# Side-chain replacements in a nanobody against deoxycytidine triphosphate deaminase

The target was deoxycytidine triphosphate deaminase from leotiomyceta.

Target sequence: MTLPGHALVSRKIINGLVSPSLQVQLFGVDLTLERVLTWTSAGTVDLDNSPPPTNLPPGSYLVEFNETVSVPLDVMGQLFVRSSLFRSGALLSAGVMDAGYTGAVGAMLQVVNPAGLRVYWEARLGQFVFHQMSEPVEGYDGVYQGSTRVG

Starting nanobody, numbered sequentially along the chain: QVQLVETGGGLVQAGGSLRLSCVASGGSFRIRKMGWFRQAPGKERDFVAGIFWSDGRTYYQDSVKGRFTISRDNAKNTVYLQMNSLKPEDTAVYYCKARLEDISDPNDREDVWGRGTLVTVSS

Predicted complex (target, then binder):
């Protein structure tokens, strides 16, 4: 059962919204861009380098969102790209949002448009959708639990 | 209660410069980022510039890039906006905004706005 967007906020599953009237949707909550990060070596995220904020050249980026999550043990989430983003020639990829995870949220932004992608302060890049599972699980206990930053 | 106080607004001739300051005080918080917005008469509040507190990265609206510079002083919880080559279309009330998180609970993030400072650019 998919949770409606307003329940994600009222149950404090998603926190720290910038503009609830714009972000809360019928089936989920839009996430807003906080930071764009780049990799400086193979498979290692480096926080020392990011592209200019107004135009991203083609390439792959790690993005951080303004919002955080606190996921119940009987809920899991998925991040979907917004239509305006993929129509602009960009993809947004994320893993499953695990039950029991609390912390920062990130995704991989792939700019495939050869002209690049214009981004703006707190741009809405994707929509988080959460699903009620048939039973609770043990919950996430990985290395990122409680993170305030992606990486 | 956290408060943001802007200073440095005023009347200036086109081509002139002003420096705005915004100090965050009160309460117990960690600053994630601060920014400047402006609202001209009859228009919506628009983003001007932003700065991330941890690494100092900056973002600018296209119309001010190259003319405005945002900077911060971490020790004073203060953000600055140096406005150069001012134009009449820069006339607006300038608002400071801070995104804060609770020191003990980073999941508790909120935005706080200042009261604004008027900038008038005359021809």
């Amino acid at each position: 059962m998919t949770l409606p967007g307003h329940a994600l906020v009222s149950r404090k599953i998603i926190n720290g919204l910038v503009s609830p009237s714009l972000q809360v949707q019928l089936f989920g909550v839009d996430l807003t861009l906080e930071r764009v990060l780049t990799w400086t070596s193979a498979g290692t995220v480096d926080l020392d380098n990011s592209p200019p904020p107004t135009n991203l050249p083609p390439g792959s980026y790690l993005v951080e969102f303004n919002e955080t999550v606190s996921v119940p043990l009987d809920v899991m989430g998925q991040l979907f790209v917004r239509s305006s983003l993929f129509r602009s020639g960009a993809l947004l990829s994320a893993g499953v949002m695990d039950a029991g995870y609390t912390g920062a949220v990130g995704a991989m932004l792939q700019v495939v448009n050869p002209a690049g992608l214009r981004v703006y302060w707190e741009a809405r890049l994707g929509q988080f959708v959460f699903h009620q599972m048939s039973e609770p699980v043990e919950g996430y206990d990985g290395v990122y639990q409680g993170s305030t930053r992606v990486g | 209660q956290v408060q943001l106080v802007e200073t440095g607004g005023g009347l200036v001739q086109a081509g002139g410069s002003l420096r705005l300051s915004c100090v965050a005080s009160g309460g117990s918080f960690r600053i994630r980022k601060m920014g400047w917005f402006r609202q001209a008469p009859g228009k919506e509040r628009d983003f001007v510039a932003g700065i991330f507190w941890s690494d100092g990265r900056t973002y600018y609206q296209d119309s001010v890039k190259g003319r405005f510079t945002i900077s911060r002083d971490n020790a004073k919880n203060t953000v600055y906006l140096q406005m150069n080559s001012l134009k009449p279309e820069d006339t607006a009330v300038y608002y400071c905004k801070a995104r804060l998180e609770d020191i003990s609970d980073p999941n508790d993030r909120e935005d706080v706005w200042g009261r604004g400072t008027l900038v008038t650019v005359s021809s």

All structures and binding changes described here are computational predictions rather than experimental observations.

## CDR1 and CDR2

The first design changed the binder's Lys33 to Val and Arg57 to His. Lys33 had hydrogen-bonded to target Asn66 and lain against Trp121, while Arg57 had contacted target Asn49 and Ser50. The pair was computed to be unfavorable. Histidine bonded to Asn49, but valine only grazed target Glu34; neither replacement could be blamed individually.

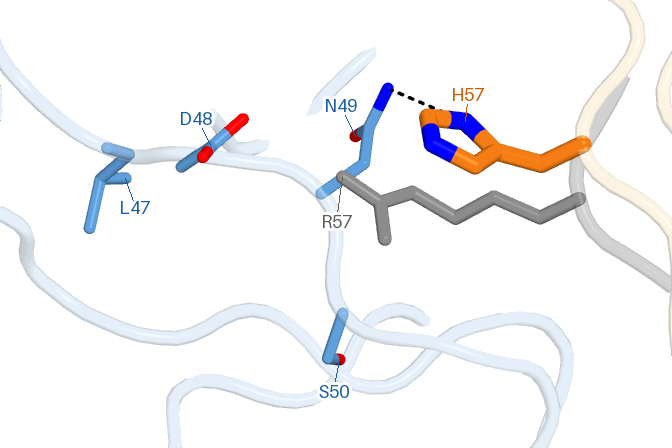
Arg57 to His near target Asn49 and Ser50, with the old side chain gray, the new one orange and target residues blue. The close-ups each come from a single predicted structure, whose polar contacts are dashed; a bond that most other predictions lack is treated as absent in the text.

Replacing Thr58 with Ser altered a CDR2 residue with no lasting target contact. The computed effect was neutral, and serine likewise stayed clear of the target.

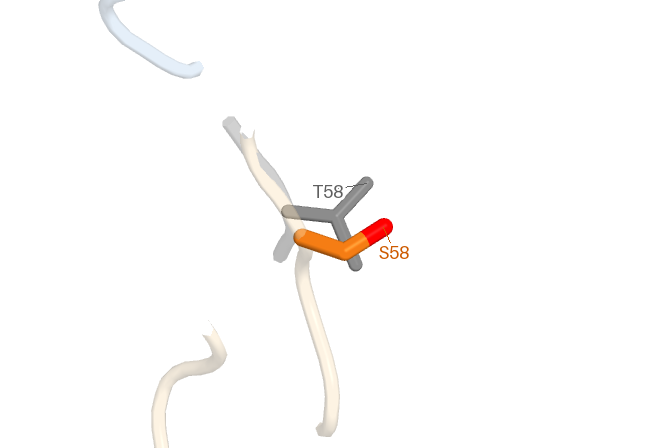
Thr58 to Ser, with no target residue close enough to draw.

## The surface around target Asn66 and Thr68

Arg109 to Ser removed a CDR3 side chain that bonded to the backbone of target Asn66 and rested on Thr68. This was computed to be strongly unfavorable. No reliable binding pose emerged, suggesting that arginine's long reach helped anchor the loop.

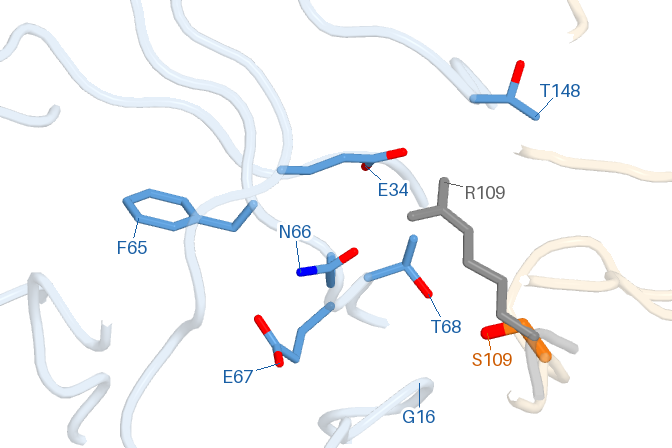
Arg109 to Ser near target Asn66 and Thr68.

Another CDR3 arginine, which bonded to the backbone of target Gly16 and Asn66, was changed in Arg99 to Ser. The design was computed to be unfavorable. Serine merely brushed target Glu122 and was probably too short to reach those backbone groups.

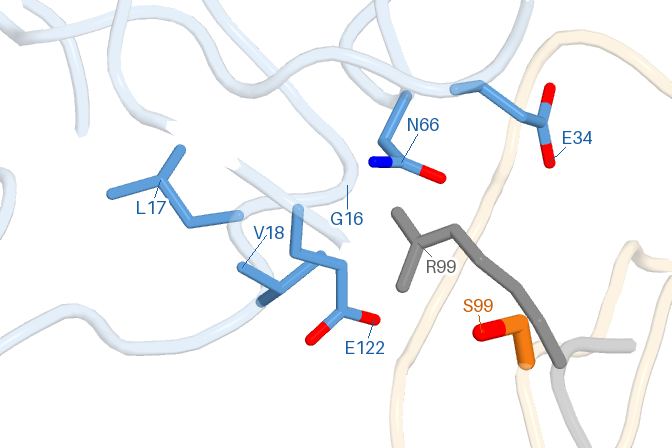
Arg99 to Ser near target Gly16, Asn66 and Glu122.

Lys33 to Ser revisited the binder's contact with target Asn66 and Trp121. The computed result was unfavorable. Serine still touched Trp121 but lost the Asn66 hydrogen bond, which apparently required a longer donor.

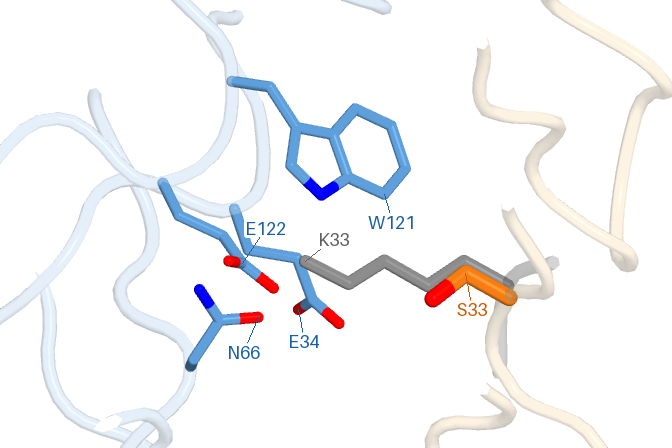
Lys33 to Ser near target Asn66 and Trp121.

Next came Asn107 to Leu, at a CDR3 position that had touched only target Thr68. It was computed to be favorable and became the best design so far. Leucine spread across target Thr68, Thr102, Gly103 and Thr148, and its backbone bonded to Thr68. Threonine methyl groups and an exposed glycine plausibly suited a nonpolar partner.

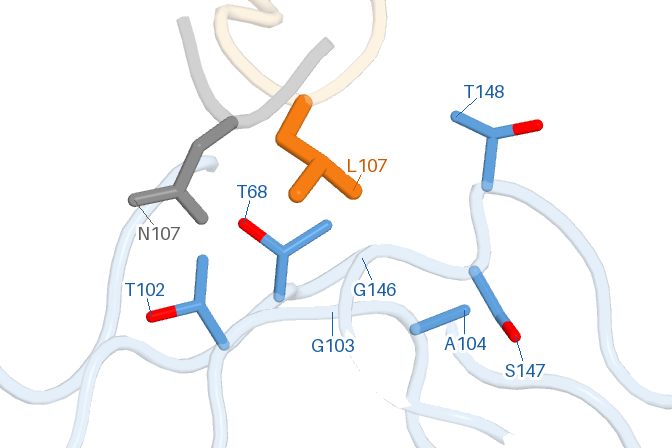
Asn107 to Leu near target Thr68, Thr102, Gly103 and Thr148.

Phe52 to Tyr was then combined with Leu107 to Asn, giving up leucine's contacts and altering a CDR2 ring that lay against target Glu34, Arg35 and Trp121. The combination was computed to be strongly unfavorable, and its pose was uncertain. Because the starting design had tolerated Asn107, tyrosine probably contributed, perhaps by crowding the site with its hydroxyl.

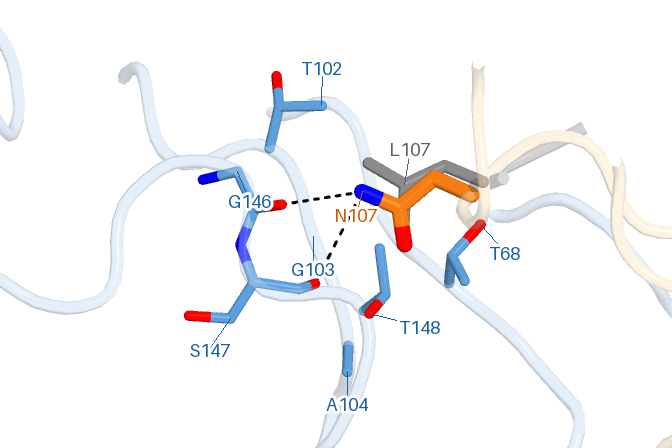
Leu107 to Asn near target Thr68, Thr102 and Thr148.

Arg109 to Lys conserved the charge of a residue now contacting target Thr68 and bonding to the Thr148 backbone. The replacement was computed to be unfavorable. Lysine kept the Thr68 contact but not the bond, implying that arginine's branched hydrogen-bonding group mattered beyond its charge.

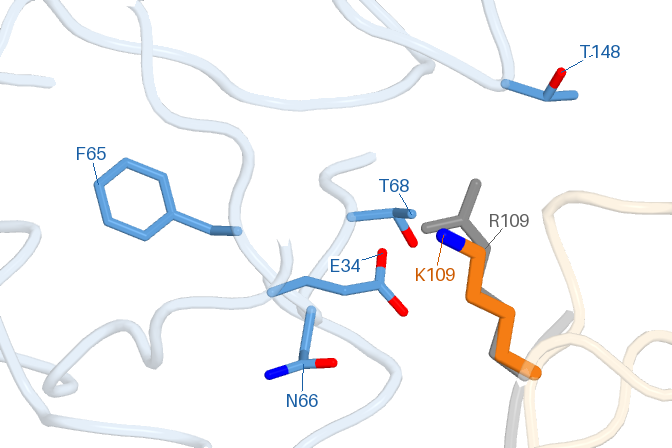
Arg109 to Lys near target Thr68 and Thr148.

## The surface around target Trp121 and Glu122

In CDR2, Tyr59 to Gln replaced a ring touching target Pro53 and Trp121. The change was computed to be neutral and was not retained. Glutamine still lay against Trp121, so aromaticity appeared dispensable here.

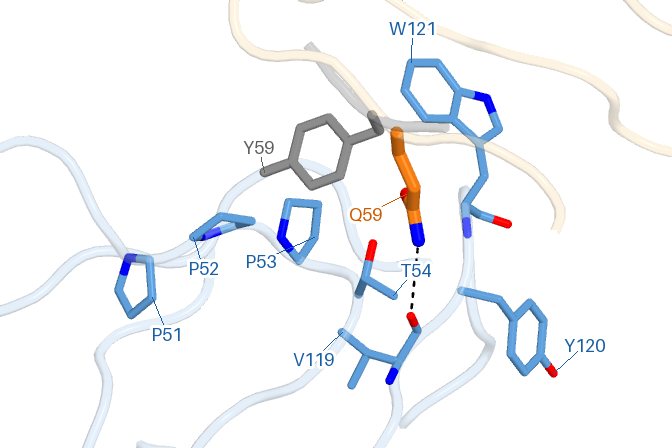
Tyr59 to Gln near target Pro53 and Trp121.

The binder's salt bridge to target Glu122 was removed by Lys97 to Ile. The computed effect was strongly unfavorable, leaving no dependable pose. Loss of the charge pair may have been responsible, although a branched residue could also have disturbed the base of CDR3.

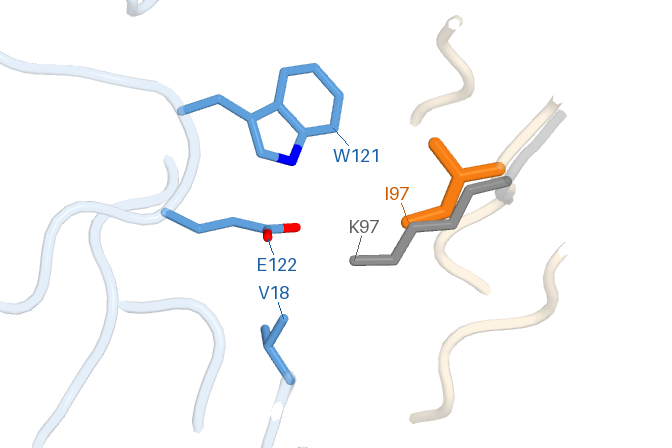
Lys97 to Ile near target Trp121 and Glu122.

Phe52 to Leu placed a smaller side chain where the ring had met target Glu34, Arg35 and Trp121. Computed to be favorable, it joined Leu107 in the best design so far. Leucine kept the same partners, while binder Arg32 gained a salt bridge to target Glu64 and binder Tyr59 reached target Val119. Reduced bulk may have let the nanobody settle differently. Binder Lys97 lost its salt bridge, which was therefore not indispensable.

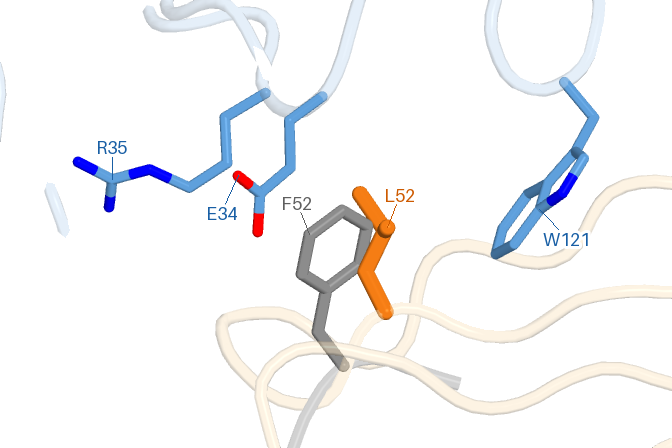
Phe52 to Leu near target Glu34, Arg35 and Trp121.

## The CDR3 contacts and the target's Asn49 loop

Leu107 to Tyr enlarged the residue covering target Thr68, Thr102, Gly103 and Thr148. This was computed to be strongly unfavorable. Tyrosine bonded to the backbone of target Gly146 but left Thr68, suggesting that the ring fitted this patch poorly despite the new bond.

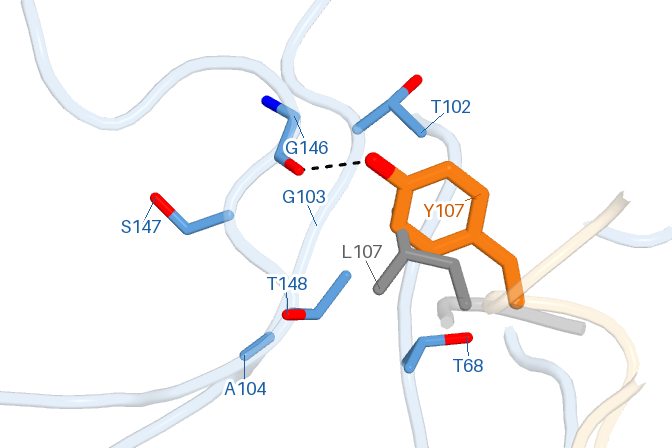
Leu107 to Tyr near target Thr68, Gly146 and Thr148.

Arg99 to Ser was repeated, with the arginine now bonding to the backbone of target Gly16, Leu17 and Asn66. Again the computed outcome was unfavorable. Serine only skimmed target Glu122, reinforcing the inference that these backbone bonds mattered.

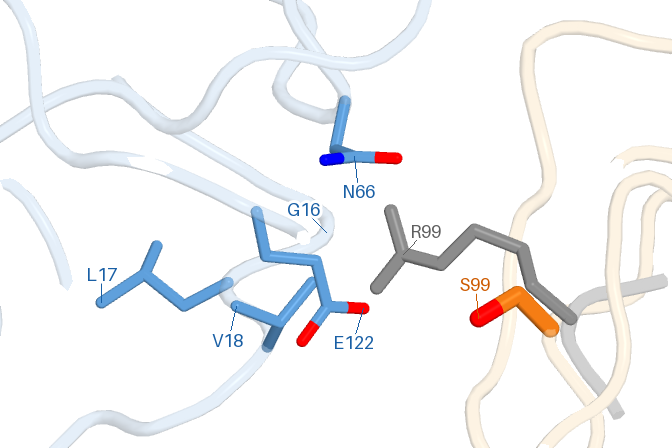
Arg99 to Ser near target Gly16, Leu17 and Asn66.

Asp55 to Asn and Arg57 to Ser were made together in CDR2, where aspartate had grazed target Asn49 and arginine had rested on target Pro52. The pair was computed to be favorable, and both entered the best design so far. Asn55 bonded to the Asn49 backbone and lay against Asn49 and Pro51, binder Ser54 added a backbone bond to Asn49, and Ser57 hardly touched the target. A neutral amide and a smaller neighbor may have allowed a closer approach, but their contributions were not separated.

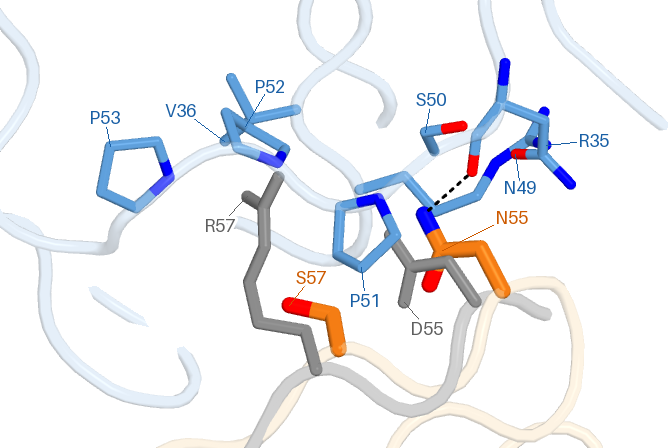
Asp55 to Asn and Arg57 to Ser near target Asn49, Pro51 and Pro52.

Arg99 to Tyr and Arg109 to Gln replaced the binder's donors to the backbone of target Gly16, Leu17, Asn66 and Thr148. Together they were computed to be strongly unfavorable. Tyrosine contacted target Val18 and Trp121 and bonded to Glu122, while glutamine scarcely reached Asn66 and Thr68. The new contacts apparently could not make up for the lost backbone bonds.

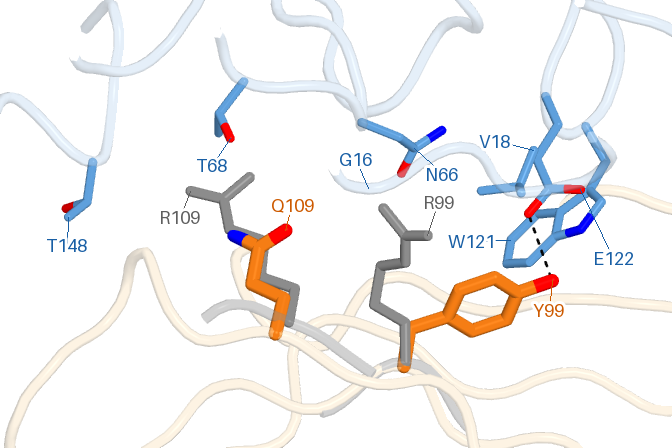
Arg99 to Tyr and Arg109 to Gln near target Val18, Asn66, Thr68 and Glu122.

## Target Glu34 and the flanking surfaces

Arg32 to Leu accompanied Leu107 to Asp. In CDR1, Arg32 had formed a salt bridge with target Glu34 while lying near the like-charged target Arg149; Leu107 had covered target Thr68, Gly103 and Thr148. The design was computed to be strongly unfavorable. Both new residues made only glancing contact, and binder Arg109 left Thr68. The lost salt bridge and the charge introduced at a nonpolar contact could each have contributed.

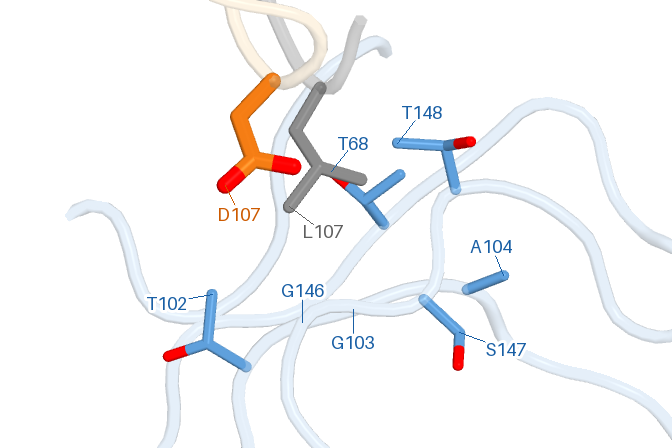
Leu107 to Asp near target Thr68, Thr102 and Thr148.

Arg32 to Met, at the same salt bridge, was paired with Tyr59 to Trp, where tyrosine had touched target Thr54, Val119, Tyr120 and Trp121. The computed result was unfavorable. Methionine could not pair with Glu34, and tryptophan retained only Tyr120 and Trp121. Either loss may have outweighed any relief of repulsion from Arg149.

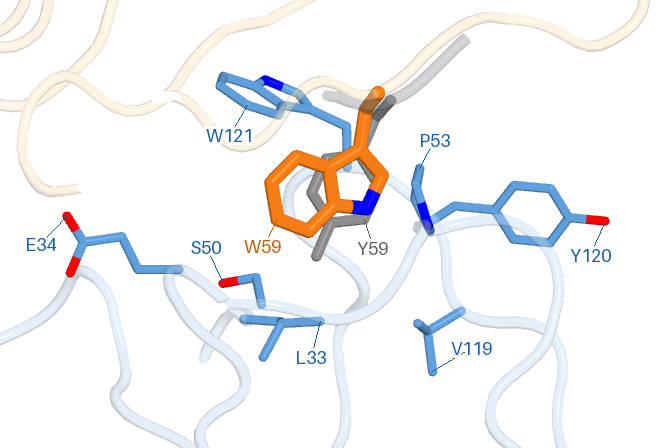
Tyr59 to Trp near target Val119, Tyr120 and Trp121.

## The interface as a whole

The best design overall carried Phe52 to Leu, Asp55 to Asn, Arg57 to Ser and Asn107 to Leu. It was computed to be far more favorable than the start, with a confidently predicted interface.

Final sequence: QVQLVETGGGLVQAGGSLRLSCVASGGSFRIRKMGWFRQAPGKERDFVAGILWSNGSTYYQDSVKGRFTISRDNAKNTVYLQMNSLKPEDTAVYYCKARLEDISDPLDREDVWGRGTLVTVSS

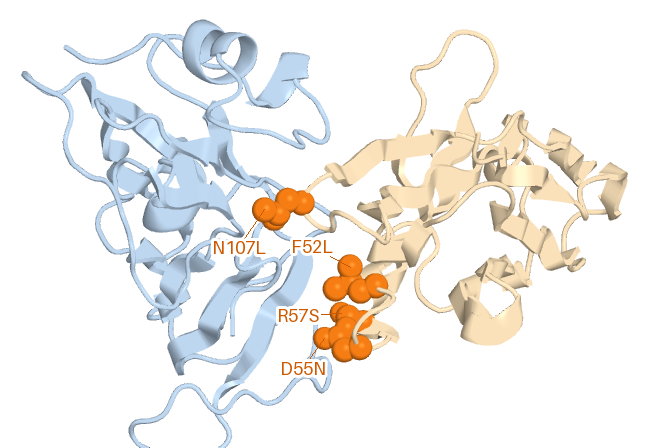
The final complex, with the target pale blue, the binder pale orange and the side chains differing from the start as orange spheres.

The predictions favored long hydrogen-bond donors combined with moderately sized nonpolar residues. Binder Arg99 and Arg109 engaged the target backbone at Gly16, Leu17, Asn66 and Thr148, while binder Lys33 reached target Asn66, Trp121 and Glu122. Leucine suited binder position 52, against target Glu34, Arg35 and Trp121, and position 107, against target Thr68, Gly103 and Thr148. Binder Asn55 with Ser57 suited the target's Asn49 loop.

The predictions also supported keeping binder Lys97, despite its vanished salt bridge, and Arg32 opposite target Glu34, although Arg32 was never replaced alone. Binder Phe47 against target Trp121 and binder Asp62 against target Arg118 persisted untested, and positions 58 and 59 tolerated serine and glutamine, respectively. The changes to avoid, by these predictions, were shortening binder residues 33, 99 or 109, substituting lysine at 109 or tyrosine at 107, and, less certainly, placing tyrosine at 52 or aspartate at 107.